A glutamine set among alanines and leucines marked one helix of the target, a helix-turn-helix protein from Actinomycetes, and the starting minibinder of 78 residues laid two of its three helices against it. All structures here were modeled rather than measured, so every effect on binding is a prediction.

The target sequence was: MADEPSIADVVLHPVRLRIVQQLGGRSLTTAQLRAALPDVTQATLYRHVATLVDAGILTVVEERRVRGAVERTLALGDRMAHVDREELRRVDASQLRTAFLTFLGEVAADFDRFVAGDPGLRDYSGFARTALYVDAEDLARIQAGLAELLSPFFAPRGERRRVMLATVLTPDTDPAADTDPAVDTADRRTPDPEV

The starting binder was: NEEYIERLRELAKEMIALYQKVGKNGNKYTPEDLEEHQRLMKEIVETLKKLASSGNVTLDDVRISWWLQGVISGSPSF

This is the structural model for those sequences.
Amino acid sequence: MADEPSIADVVLHPVRLRIVQQLGGRSLTTAQLRAALPDVTQATLYRHVATLVDAGILTVVEERRVRGAVERTLALGDRMAHVDREELRRVDASQLRTAFLTFLGEVAADFDRFVAGDPGLRDYSGFARTALYVDAEDLARIQAGLAELLSPFFAPRGERRRVMLATVLTPDTDPAADTDPAVDTADRRTPDPEV
Amino acid sequence: NEEYIERLRELAKEMIALYQKVGKNGNKYTPEDLEEHQRLMKEIVETLKKLASSGNVTLDDVRISWWLQGVISGSPSF
Repeated sequence: MADEPSIADVVLHPVRLRIVQQLGGRSLTTAQLRAALPDVTQATLYRHVATLVDAGILTVVEERRVRGAVERTLALGDRMAHVDREELRRVDASQLRTAFLTFLGEVAADFDRFVAGDPGLRDYSGFARTALYVDAEDLARIQAGLAELLSPFFAPRGERRRVMLATVLTPDTDPAADTDPAVDTADRRTPDPEV
Repeated sequence: NEEYIERLRELAKEMIALYQKVGKNGNKYTPEDLEEHQRLMKEIVETLKKLASSGNVTLDDVRISWWLQGVISGSPSF
């Protein structure tokens, strides 16, 4: 039987993921949300918002009536904190691919706007790929270290420039990374990489 | 490690509540709201450090803790 959708099933839709990302750390009215997602029709946007509210992923923090129309102010809901390990384990490859491509699209859009603008800002820009050799404990240390390092910079402070930092961790599944070539020539055993 | 994950859930829920409160005020943080945000971030960092040093952290622990940190930052993480 088709189960109730997990929180990940609901969030990992391309439009719904973009909506959730707009509401991190703030609230928006439905009009503001439409302005932030101009490529989404009003009917489509309101349907996805309703789905997110019904699932508890968003909540209405305020309603106001203006000449027969209801203006709602939306924020993240408590359900976002109640995701369990089992729900995360059920994310399938198609959902994960969709989420990652949505994320990359936002990064690319940010970069395109930056490049079209002031050349003096290029000193705030950079990108690189770096190999790390880690187990689960190392990843937890990296997570904690990033949170500690970055936490003083999350709030706006005076005339500091807002910079978007995007991070990606992708396990390396290249066969050359997980076996010794000399051992691999006669016996095709592929160790399961740890990540 | 379940105790650290549950602590992170509690902290994420408190941060969500703070964002909802601030949202009712047009996204304007009072000095008290900024202090609360800083307190919650400090407790989140300390909890993440305890998880990292527990000696038995699993990839499932990292995955759920990363999700909860993402909720706080508005960017769900997988």

That glutamine was Q143. Elsewhere the target offered a basic pair, R85 and R89, and a nonpolar surface around M80, V83 and L88. Each design was made from, and compared with, the parent sequence, meaning the best binder up to that point.

The mutation S75F was predicted to stabilize the complex. In the binder's C-terminal loop, the serine had only grazed target Q21, whereas the phenylalanine lay against both Q21 and F103. The larger side chain probably covered surface that serine could not reach. F75 was carried forward.

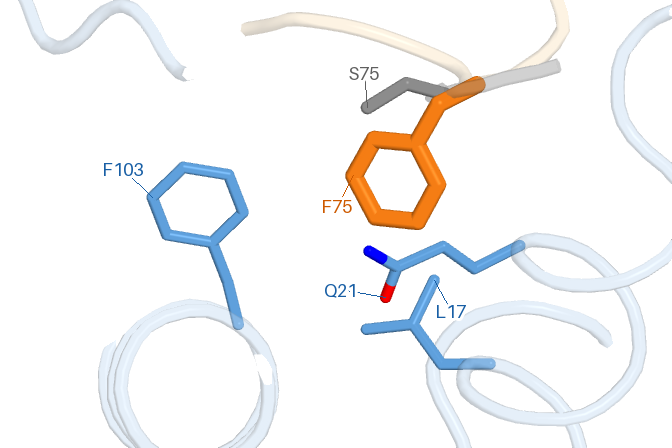
S75F, with the old side chain in gray, the new one in orange, and target L17, Q21 and F103 in blue. These views use one predicted model apiece and draw its polar contacts as dashes; the text follows the consensus of the predictions, so the two can differ.

D60E, in the binder's third helix, left the score essentially unchanged. Glutamate preserved the salt bridge to target R89, although a backbone hydrogen bond to R85 was lost. Either acid appeared to suit this basic patch, and the parent sequence kept D60.

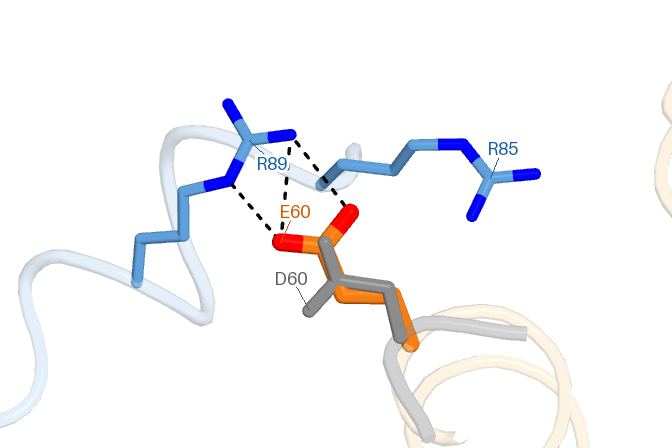
D60E beside target R85 and R89.

Together, W67Y and Q69Y gave a better predicted binder. Both lay in the third helix. Y67 lost the tryptophan's contact with target V11 but still hydrogen-bonded to the M80 backbone and packed against V83 and L88. Y69 exchanged a hydrogen bond to Q143 for packing against A147 and F154, a nonpolar surface that plausibly suited a ring. The contribution of each could not be separated, and both tyrosines were retained.

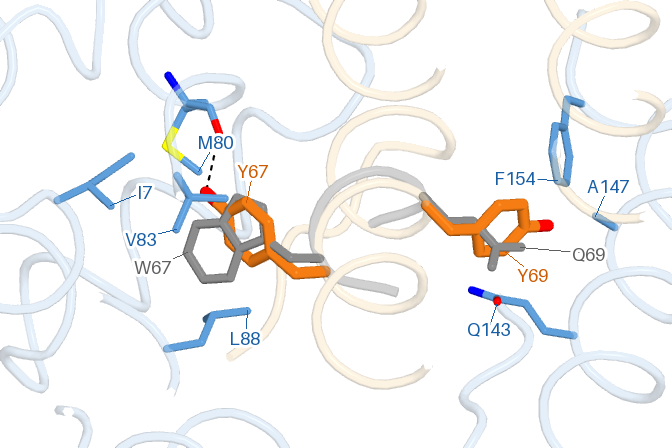
W67Y and Q69Y among target residues including M80, V83, L88, Q143, A147 and F154.

The design combining G23A and L48Y was superior by the score. In the first helix, the added methyl group of A23 rested on target V61, which glycine had scarcely reached. In the second, Y48 kept the leucine's contacts with Q143 and A144 and extended to A147, while binder W66 gained contacts with target L146 and T167. Fuller packing, or alanine's greater helix propensity, may have been responsible. Both mutations entered the parent sequence.

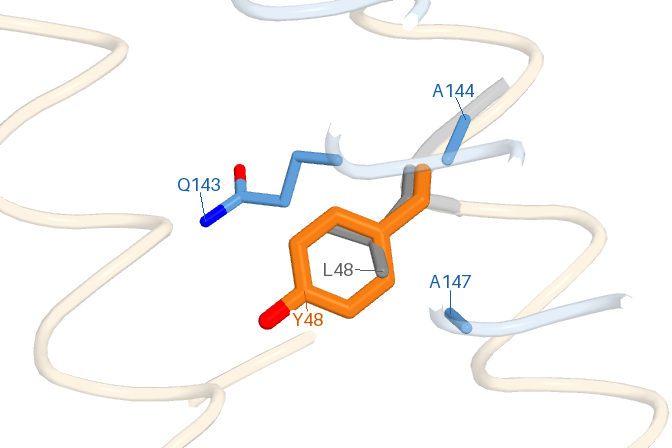
L48Y against target Q143, A144 and A147.

D60F with S65K was predicted to destabilize the complex severely. The phenylalanine lay against target R85, L88 and R89, but could not form the aspartate's salt bridges to the arginines. Farther along the third helix, lysine gave up the serine's hydrogen bond to Q143, packing against that residue and bonding to the A140 backbone instead. Lost charge pairing was a likely cause, although the long lysine may also have fitted poorly. The pair was discarded.

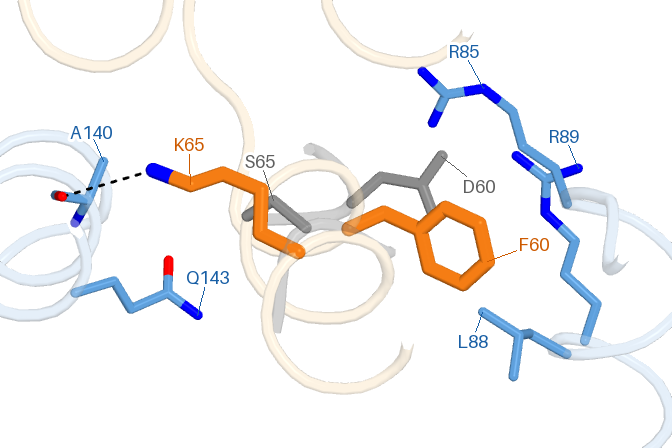
D60F and S65K with target R85, L88, R89, A140 and Q143.

V62F and F78W produced neither a better nor a poorer predicted binder. In the third helix, F62 stayed on target L139 and traded A136 for L169. At the C-terminus, W78 occupied much the same hydrophobic patch as the phenylalanine, leaving M80 and V83 but reaching V91. The extra bulk seemed to redistribute the packing without improving it, and neither mutation was kept.

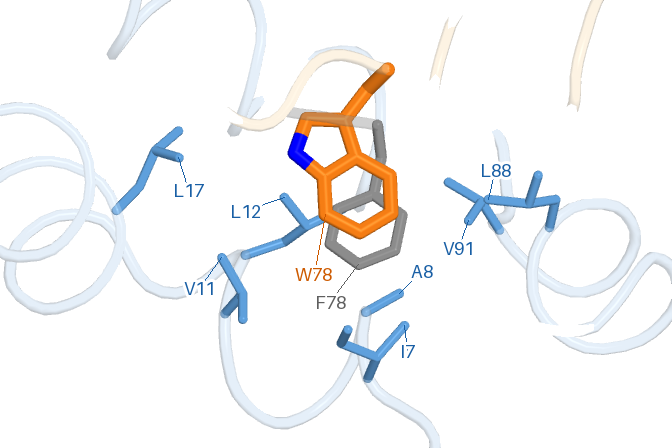
F78W with target I7, A8, V11, L12, L17, L88 and V91.

Introducing S65P and W66T yielded a far poorer predicted binder. P65 made no lasting contact where serine had bonded to target Q143. T66 only brushed Q143, while tryptophan had covered it along with L146 and T167. Proline also lacks the amide hydrogen needed within a helix, so distortion of the third helix may have compounded the lost packing. The parent sequence stood.

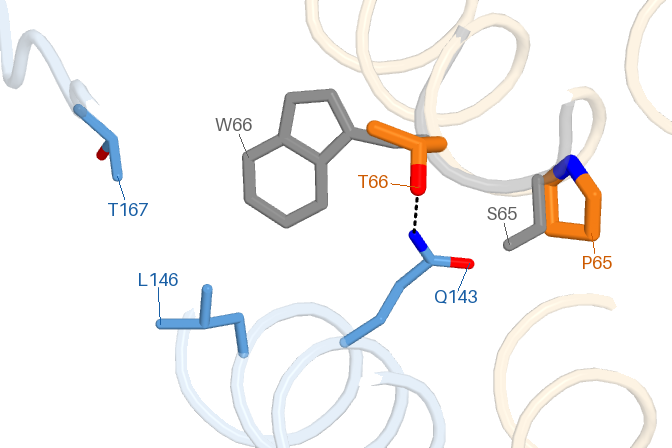
S65P and W66T facing target Q143, L146 and T167.

With R63Q, the predicted stability of the complex hardly moved. This third-helix arginine had both packed against target L88 and hydrogen-bonded to its backbone, and glutamine kept only the packing. The bond and the positive charge therefore seemed to add little, though R63 remained in place.

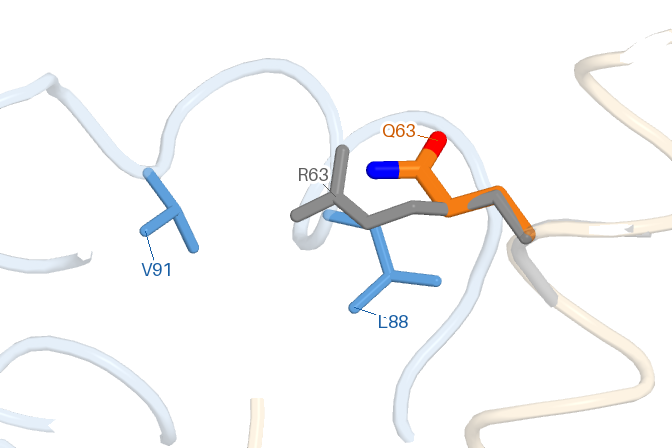
R63Q near target L88 and V91.

Y69Q combined with P76F was much inferior by the score. The reversion at position 69 restored the hydrogen bond to target Q143 but surrendered the packing on A147 and F154. In the C-terminal loop, F76 still touched target V20, L76 and M80, yet lost the backbone hydrogen bond that proline had made to Q21, and neighboring binder F75 also left Q21. Proline may have held the loop in shape, but the lost tyrosine could have mattered as well. Neither change was adopted.

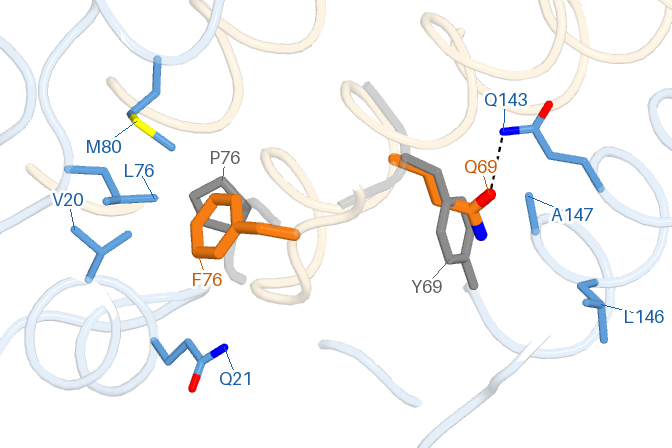
Y69Q and P76F with target residues including V20, Q21, M80, Q143 and A147.

V57A and D60E scored level with the parent sequence and were set aside. In the loop before the third helix, alanine largely withdrew from target A136 and A140, where valine had packed, although binder V62 picked up A140. E60 maintained salt bridges to R85 and R89, again suggesting that charge mattered more than length.

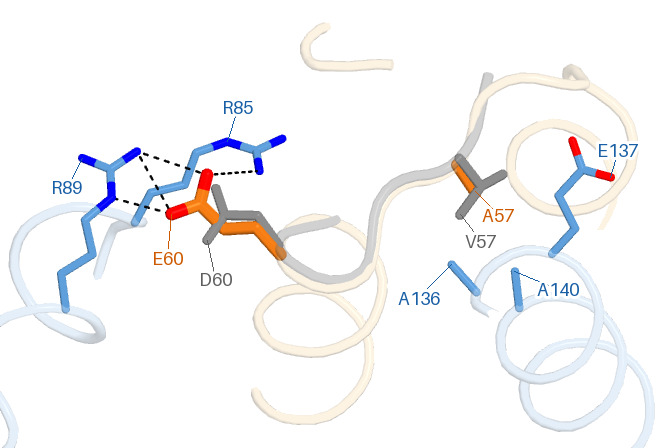
V57A and D60E with target R85, R89, A136, E137 and A140.

The pair Y19R and F75N had no appreciable predicted effect on the complex. In the first helix, arginine lay on target G25 as tyrosine had. N75 kept G24 but lost Q21 and M164, and the backbone bond from binder P76 to Q21 disappeared. The contacts did not explain this tolerance, which cast doubt on any strict need for a ring at position 75. Y19 and F75 stayed.

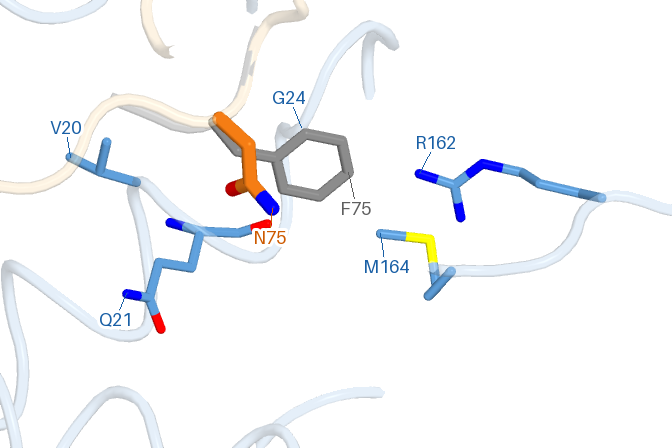
F75N with target V20, Q21, G24, R162 and M164.

L59M with F78L was likewise equivalent by the score. Early in the third helix, methionine added target L139 to the existing contact with A136. L78 held A8, V11, L12 and V83 but no longer reached I7, M80 or L88. A smaller hydrophobic residue apparently sufficed, unless the methionine offset a loss. The parent sequence was unchanged.

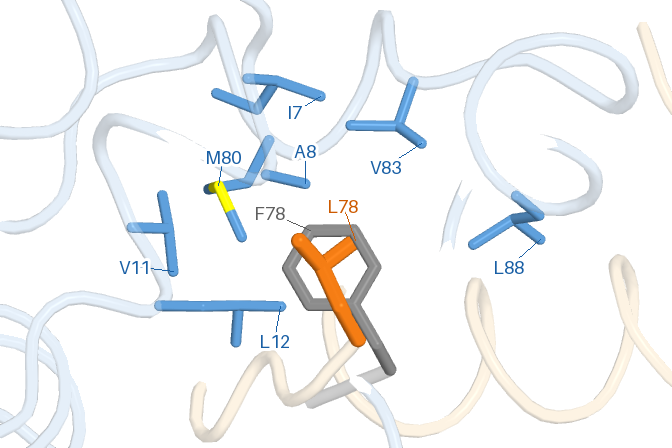
F78L with target I7, A8, V11, L12, M80, V83 and L88.

For G74L and P76L, the prediction was a strongly destabilized complex. Leucine at position 74 packed on target G25, which glycine had hardly touched. At position 76, however, leucine made only glancing contacts, losing the proline's packing on target V20, L76 and M80 and its backbone bond to Q21. Glycine and proline have unusual backbone preferences, and the loop may have depended on either or both. The design was dropped.

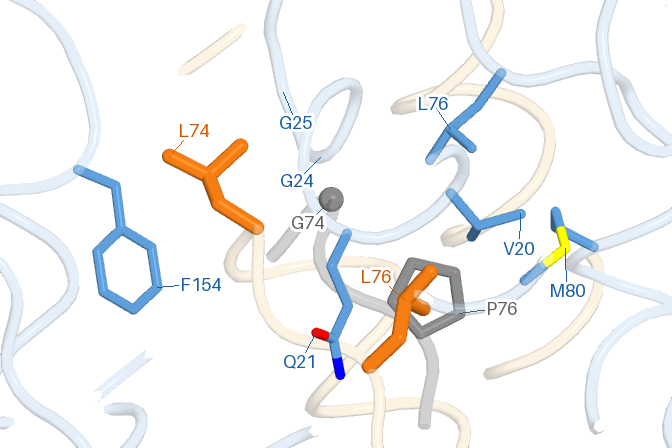
G74L and P76L with target residues including V20, Q21, G25, L76 and M80.

G74E alone made a poorer predicted binder and was not kept. The glutamate formed a new salt bridge with target R162, but binder Y67 lost its packing on target M80, and binder V71 its packing on A81. This supported the inference that the loop needed glycine's conformational freedom more than an added contact.

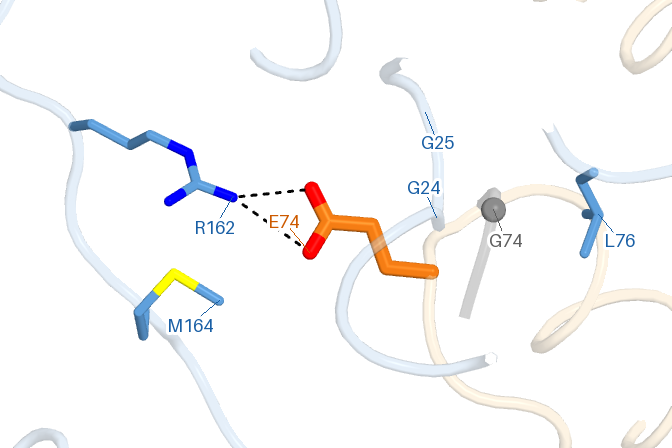
G74E with target G24, G25, L76, R162 and M164.

T58I and S65A were predicted neither to stabilize nor to destabilize the complex, and were not adopted. Loop position 58 remained at the fringe of target A136 with either side chain. A65 lost the hydrogen bond to Q143 without evident cost, so that bond alone was unlikely to account for the large declines in the designs containing lysine or proline here.

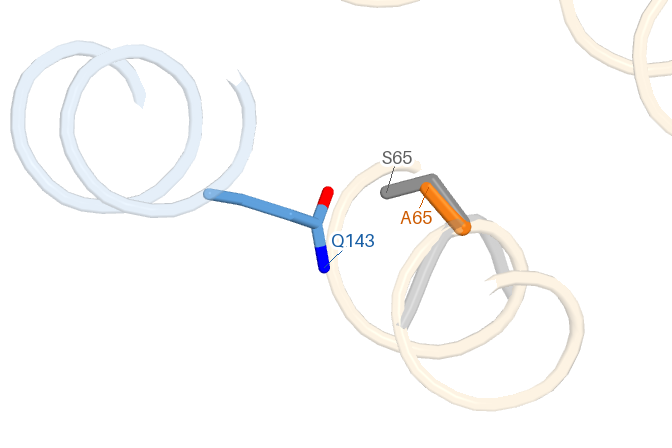
S65A beside target Q143.

The best design carried G23A, L48Y, W67Y, Q69Y and S75F. It was far superior to the starting binder by the score, and its interface was predicted with confidence.

Its sequence was: NEEYIERLRELAKEMIALYQKVAKNGNKYTPEDLEEHQRLMKEIVETYKKLASSGNVTLDDVRISWYLYGVISGFPSF

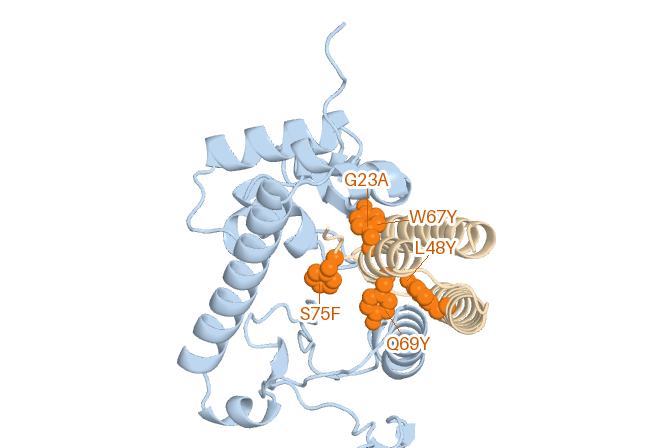
The final complex, with the target in pale blue, the binder in pale orange, and side chains that differ from the start as orange spheres.

Overall, the predictions favored aromatic residues at binder positions 48, 66 and 69, covering the target surface from Q143 to F154, with tyrosine at 67 against M80, V83 and L88 and alanine at 23 against V61. They also favored an acid at 60 facing R85 and R89, and a small, helix-compatible residue at 65. Most of these preferences rested on paired mutations and could not be assigned individually. In the C-terminal loop, the models preferred G74 and P76, ranked phenylalanine above serine at 75, and accepted hydrophobic residues of varied size at 78. The side-chain hydrogen bonds from positions 63 and 65 appeared dispensable. The changes to avoid, by these predictions, were removing the charge at 60, placing lysine or proline at 65, shrinking W66, and replacing the loop's glycine or proline, even for the sake of a new contact.